A methionine on a helix of the target, a peptidoglycan-binding domain-containing protein from Ottowia, lay amid the contacts made by a 113-residue nanobody.

Target sequence: MVTAPLPGRPEPAPVVAPARLTLRDAQTRLNGMGYDAGPADGVVGRRTAAALRAFQRDHGLPDSGRLDEATRQALTAPR

Starting nanobody: DVQLQASGGGSVQAGGSLRLSCVASQNVFSFLGMGWYRQVPGSQRERVALIALGKTIYAGSVEGRFTISRDNAKNSIYLQMNNLKPEDSAVYYCRAYLNEVYWGQGTQVTVSS

Structure prediction before any mutation:
Amino acid sequence: MVTAPLPGRPEPAPVVAPARLTLRDAQTRLNGMGYDAGPADGVVGRRTAAALRAFQRDHGLPDSGRLDEATRQALTAPR
Amino acid sequence: DVQLQASGGGSVQAGGSLRLSCVASQNVFSFLGMGWYRQVPGSQRERVALIALGKTIYAGSVEGRFTISRDNAKNSIYLQMNNLKPEDSAVYYCRAYLNEVYWGQGTQVTVSS
Repeated sequence: MVTAPLPGRPEPAPVVAPARLTLRDAQTRLNGMGYDAGPADGVVGRRTAAALRAFQRDHGLPDSGRLDEATRQALTAPR
Repeated sequence: DVQLQASGGGSVQAGGSLRLSCVASQNVFSFLGMGWYRQVPGSQRERVALIALGKTIYAGSVEGRFTISRDNAKNSIYLQMNNLKPEDSAVYYCRAYLNEVYWGQGTQVTVSS
């Protein structure tokens, strides 16, 4: 019987960095949390900018109304 | 179509408790956000408690006194409101978000001194 190790555990060569949160995903998360970002359509409108500012204030971020990296991290934090 | 039916409002003395219920027409774990808002005349609806994306969000004025929960078997969420204060008096609305926002009918909560 041959006892070769199975090739099983691929390794950590990262195939692709995880995709960044898209604007559409951010709008969906904001709406779920009650910030009223408007349609989750991937387009920045006044409602999305206002929702981002409200979210940023609640999380101690500069309230730029833009989906910057810190805001993406706050929206994607697990739980 | 999502349908939400809230109940459990009523009148209570300050310091008392009430439990609101909201029955949804579908599994409550399927919503991206679900919870409770309240409104007094002349003001916008304000967020009271939400379960969204695995997190629970409370307004600061109710934290420690109100608890939101879900019961999937009954397609329901609840708001347990303890140590009620006159400023908690409002019409309470159930809200769910899936692909758009859905509102239930309001249920009045009145807290007297």

That methionine, M33, met the binder's CDR2 residues L50, A52, L53 and I57, while CDR3 reached target N31 and G32. Numbering is sequential along each chain, not by an antibody scheme. All structures and effects here came from computation, not experiment. Each mutant was built on and compared with the working design, the best so far.

## Mutant 1: L32Y/K55R/Y97R

In the binder, L32 (CDR1) grazed target T28 and G32, K55 (CDR2) rested against R79, and Y97 (CDR3) lay on N31 and G32, hydrogen-bonding to N31. The modeled complex suggested that these substitutions greatly loosened binding. No reliable pose emerged, so blame could not be apportioned, and the starting sequence stayed.

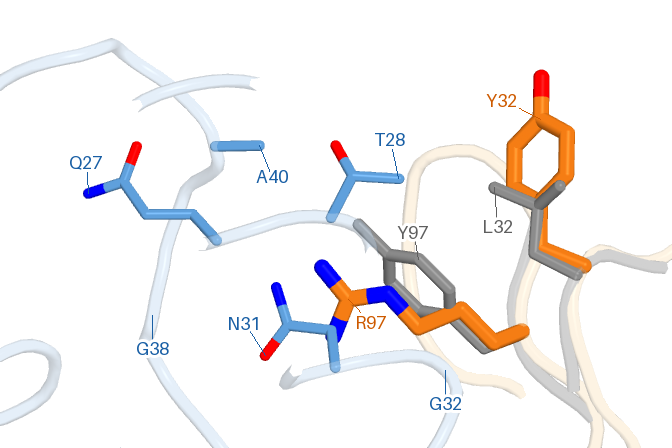
L32Y and Y97R laid onto the earlier pose near target T28, N31 and G32, with old side chains gray, new ones orange and target residues blue. Only one of the repeated predictions is pictured each time, with dashes for its possible hydrogen bonds; the discussion ignores those that don't recur across predictions.

## Mutant 2: L32Q

Here only binder L32, at the fringe of target T28 and G32, was replaced. The predicted outcome was a large gain, and this became the working design.

Q32 settled against T28, where a polar amide may suit a partly exposed spot better than leucine. The interface also shifted. Binder A52 reached target G32, and K55 traded packing on R79 for packing on M33 and a hydrogen bond to the A74 backbone. Binder Y37 lost its bond to the G34 backbone, and L53 left M33. The gain may owe much to this reseating.

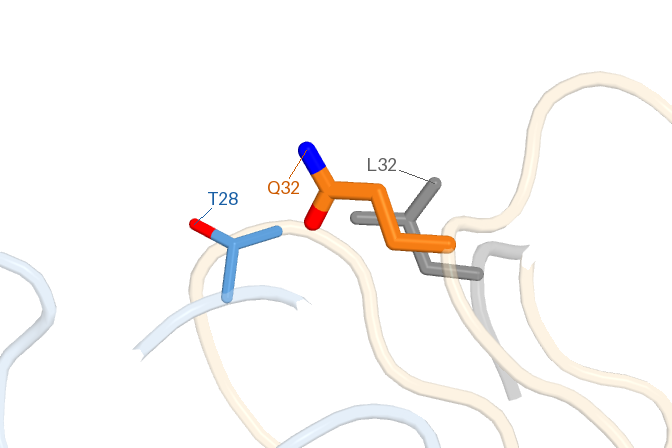
L32Q beside target T28.

## Mutant 3: L50F/G54D/Y97F

Binder L50 sat on target M33, G54 skimmed P78, and Y97 covered T28, N31 and G32 while bonding to N31. Under these substitutions, predicted affinity fell steeply. Without a dependable pose, added bulk, a new charge and a missing hydroxyl all remained possible causes.

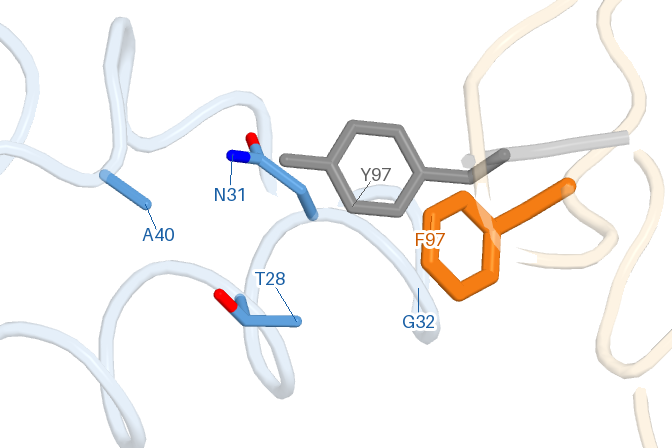
Y97F with target T28, N31, G32 and A40.

## Mutant 4: K55T

Binder K55 now lay along target M33, L75 and A77 and hydrogen-bonded to the backbones of A74, A77 and R79. The model suggested that threonine loosened binding considerably. T55 kept only the M33 contact, probably being too short to reach the backbone carbonyls that lysine's ammonium group could engage.

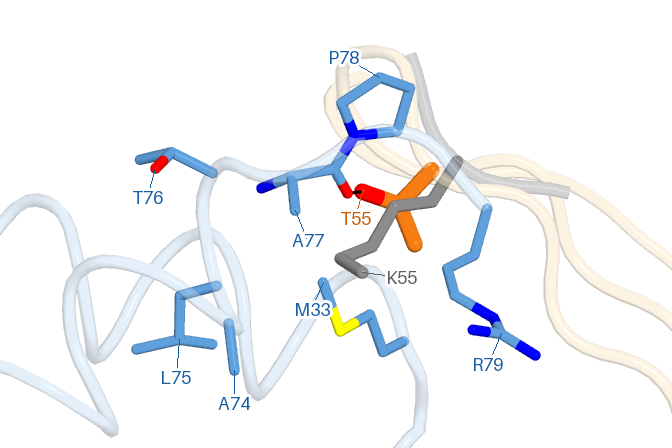
K55T with target M33 and the stretch from A74 to R79.

## Mutant 5: R95E

Binder R95, in CDR3, hydrogen-bonded to the backbones of target N31 and G32. The computed outcome for glutamate was a heavy loss, with no credible pose. Carbonyls near a helix end favor hydrogen-bond donors and positive charge, and a carboxylate presumably offered neither.

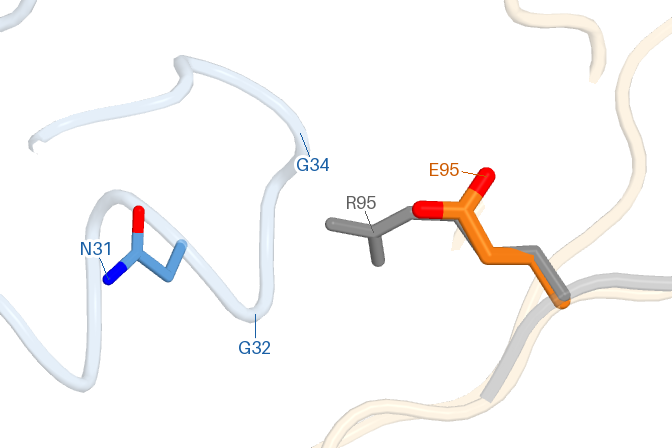
R95E laid onto the earlier pose near target N31, G32 and G34.

## Mutant 6: K55M

Methionine replaced binder K55, which ran past target M33 and L75 to the A74, A77 and R79 backbones. Predicted affinity moved sharply downward. M55 touched only M33. Methionine approaches lysine in length but has no charged donor, which suggested that reach alone was insufficient.

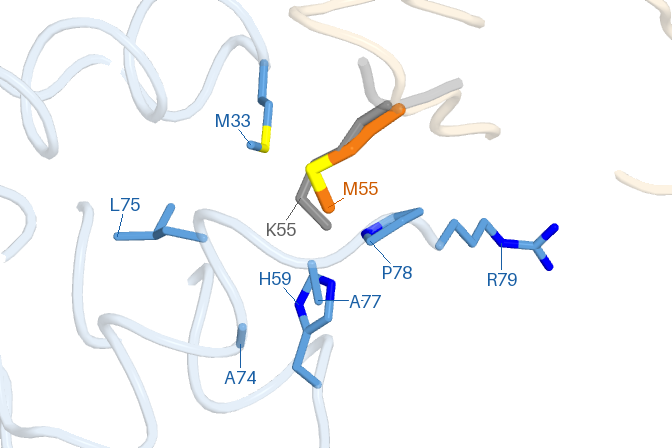
K55M with target M33, H59, A74, L75, A77 and R79.

## Mutant 7: L50T/T56I/I57M

In the binder's CDR2, L50 and I57 leaned on target M33, and T56 brushed P78. The modeled complex suggested that this trio tightened binding, and all three substitutions joined Q32 in the working design.

T50 still touched M33. I56 packed against R79 and formed a backbone-to-backbone hydrogen bond with P78, while M57 spanned M33, Y35 and H59. Elsewhere, binder L53 gained a backbone hydrogen bond to R29, and K55 added packing on target F55 and a hydrogen bond to H59. A flexible methionine and a more hydrophobic residue at 56 plausibly broadened the fit, although no substitution could be credited individually.

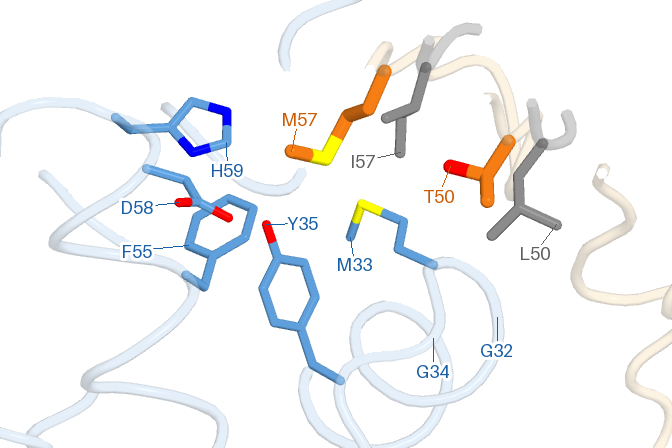
I57M and L50T with target M33, Y35, F55, D58 and H59.

## Mutant 8: Q32Y/G33N/K55V

In CDR1, binder Q32 rested on target T28 and G33 lightly met target G32. Binder K55 touched M33, F55 and L75 and bonded to H59 and the A74, A77 and R79 backbones. The predicted result was a large loss, without a trustworthy pose. Valine could not supply lysine's hydrogen bonds, but the CDR1 changes may also have contributed.

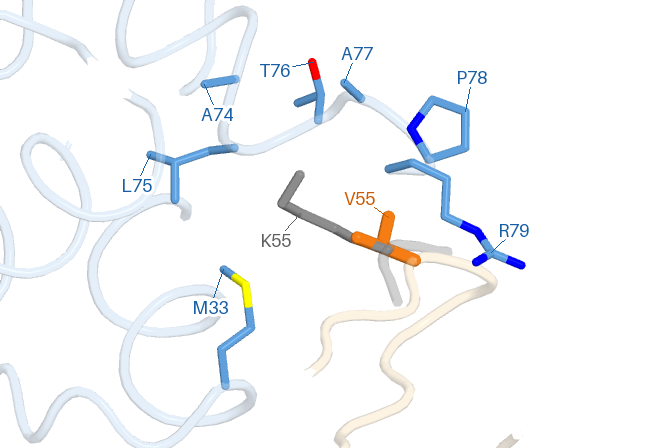
K55V laid onto the earlier pose near target M33, A74, L75, A77 and R79.

## Mutant 9: T50L/R95K/Y97F

Binder T50 contacted target M33, R95 bonded to the N31 and G32 backbones, and Y97 bonded to N31. Under these substitutions, computed affinity dropped far below that of the working design, and no pose was convincing. Leucine had been tolerated at 50 before, so suspicion fell on CDR3, where lysine lacked arginine's forked donor group and phenylalanine lacked the hydroxyl.

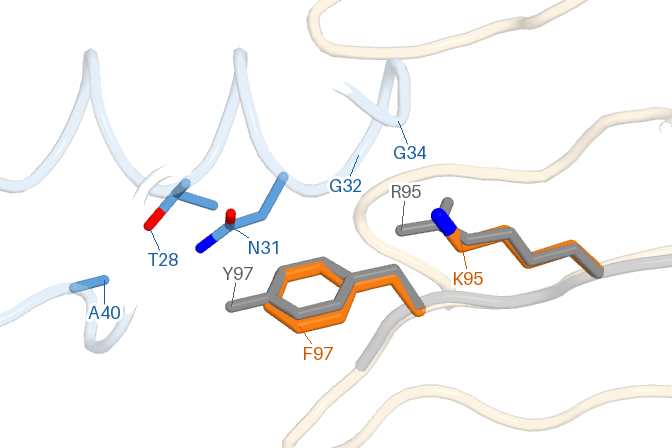
Y97F and R95K laid onto the earlier pose near target T28, N31, G32 and G34.

## Mutant 10: L53E/K55L/Y97H

Binder L53 lay against target R29, K55 bonded to H59 and the backbones of A74, A77 and R79, and Y97 covered T28, N31 and G32. Modeling suggested much looser binding and left the pose unresolved. Any attraction between E53 and R29 apparently failed to offset the other changes.

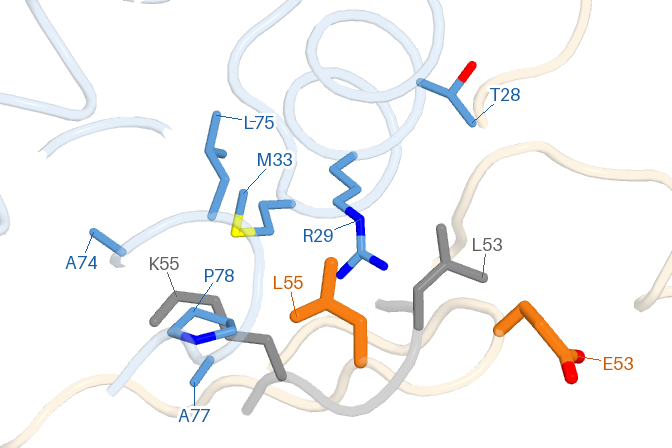
K55L and L53E with target R29, M33, A74, L75 and A77.

## Mutant 11: G33N

Binder G33 made only glancing contact with target G32. The predicted outcome for asparagine alone was a severe loss, with no reliable pose. So slight a contact did not explain this; glycine may have been leaving room for the target helix or preserving the binder's local shape.

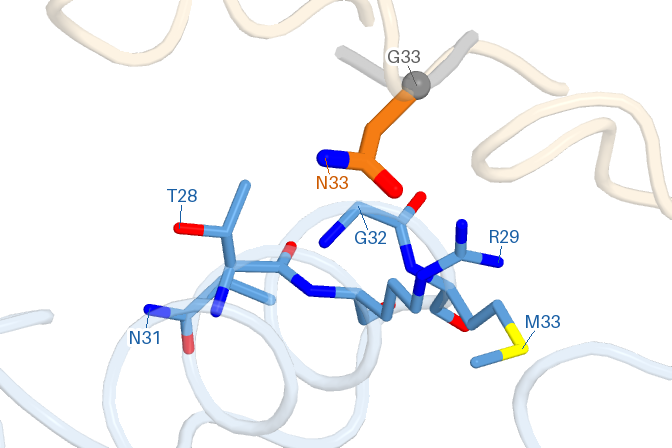
G33N laid onto the earlier pose near target N31, G32 and M33.

## Mutant 12: G33H/L53D/I56V

Binder G33 bordered target G32, L53 touched R29, and I56 met P78 and R79. Expected affinity moved far downward, and the complex found no dependable arrangement. Histidine may have crowded position 33, though the CDR2 substitutions could not be judged separately.

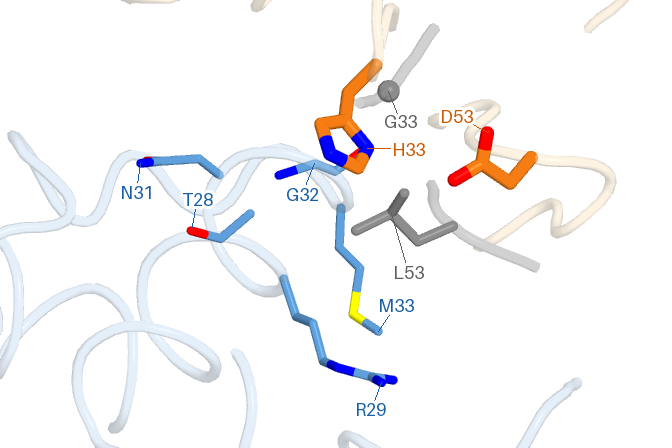
G33H and L53D with target R29, G32 and M33.

## Mutant 13: K55R

Arginine replaced binder K55, which lay among target M33, F55, H59 and L75 and bonded to H59 and the A74, A77 and R79 backbones. The modeled complex suggested far weaker binding.

R55 kept the M33 contact and the bonds to H59, A74 and A77, but lost the R79 bond and the remaining packing. Binder L53, I56 and R95 also lost their hydrogen bonds to R29, P78 and G32, respectively. Positive charge was evidently not enough, and the broad guanidinium probably displaced the binder from a site sized for lysine.

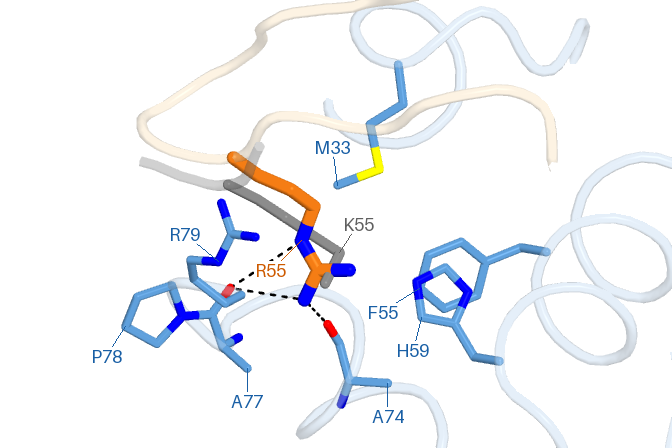
K55R with target M33, F55, H59, A74, A77 and R79.

## Mutant 14: Y97T

Binder Y97 spread over target T28, N31 and G32 and hydrogen-bonded to N31. The computed outcome for threonine was a large loss, with no credible pose. Threonine retained a hydroxyl, but probably lacked both the reach to place it and the ring's flat packing surface.

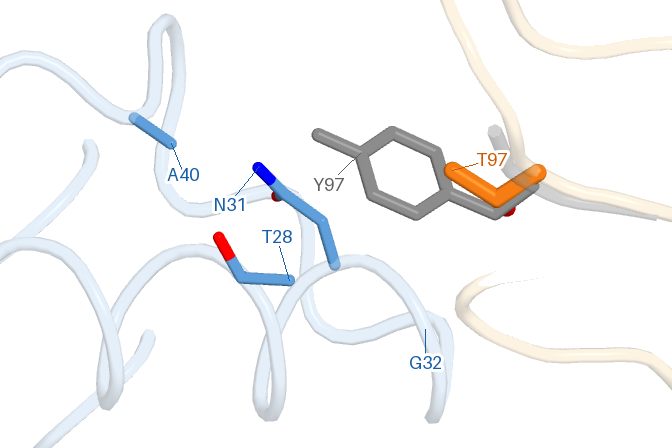
Y97T laid onto the earlier pose near target T28, N31 and G32.

## Mutant 15: Y97F

This substitution removed only the hydroxyl of binder Y97, the residue bonded to target N31. Predicted affinity fell sharply. F97 still lay on N31 and G32 but lost T28 and the hydrogen bond. Binder L53 also lost its bond to R29, and K55 disengaged from H59. Together with Y97T, this suggested that ring and hydroxyl were both needed.

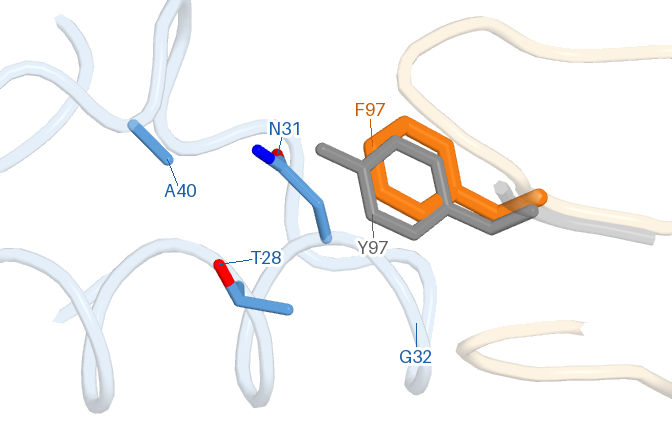
Y97F with target T28, N31, G32 and A40.

## Mutant 16: G33E

Glutamate replaced binder G33, at the edge of target G32. The model suggested greatly loosened binding and gave no trustworthy pose. Neutral asparagine had fared similarly, so the presence of a sizable side chain seemed a likelier cause than charge.

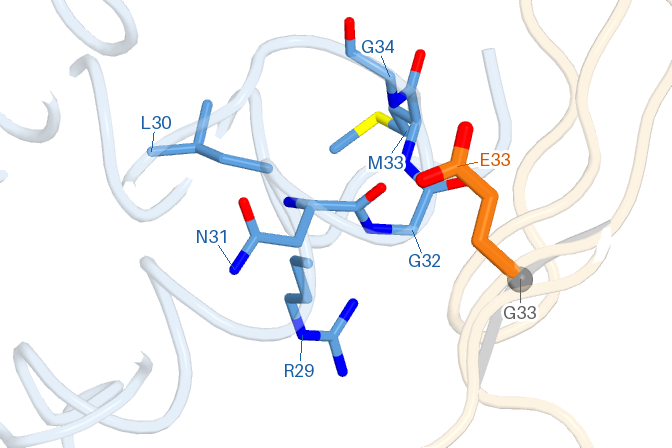
G33E laid onto the earlier pose near target N31, G32, M33 and G34.

## What the predictions favored

The best design was mutant 7, carrying L32Q/L50T/T56I/I57M. Its interface was modeled with confidence, and its predicted binding was far better than that of the start.

Final sequence: DVQLQASGGGSVQAGGSLRLSCVASQNVFSFQGMGWYRQVPGSQRERVATIALGKIMYAGSVEGRFTISRDNAKNSIYLQMNNLKPEDSAVYYCRAYLNEVYWGQGTQVTVSS

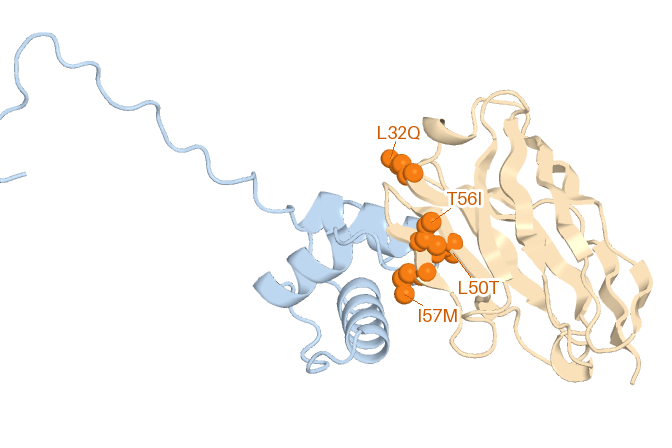
The whole final complex, with the target pale blue, the binder pale orange and side chains that differ from the start as orange spheres.

The predictions favored surrounding target M33 with compact side chains at binder positions 50 and 52 and a flexible methionine at 57. Isoleucine at 56 and leucine at 53 flanked this patch, against target R79 and R29. Glutamine at binder 32 suited the edge by T28. Framework R47, never varied, bonded to target Y35 and formed a salt bridge with D58.

The strictest preferences were for precisely placed hydrogen-bonding groups: lysine at binder 55 for target H59 and the A74, A77 and R79 backbones, arginine at 95 for the N31 and G32 backbones, and tyrosine at 97 for N31. The changes to avoid were replacing glycine at binder 33 with a sizable residue, putting an acid at 95, and trusting near matches such as arginine at 55 or phenylalanine at 97.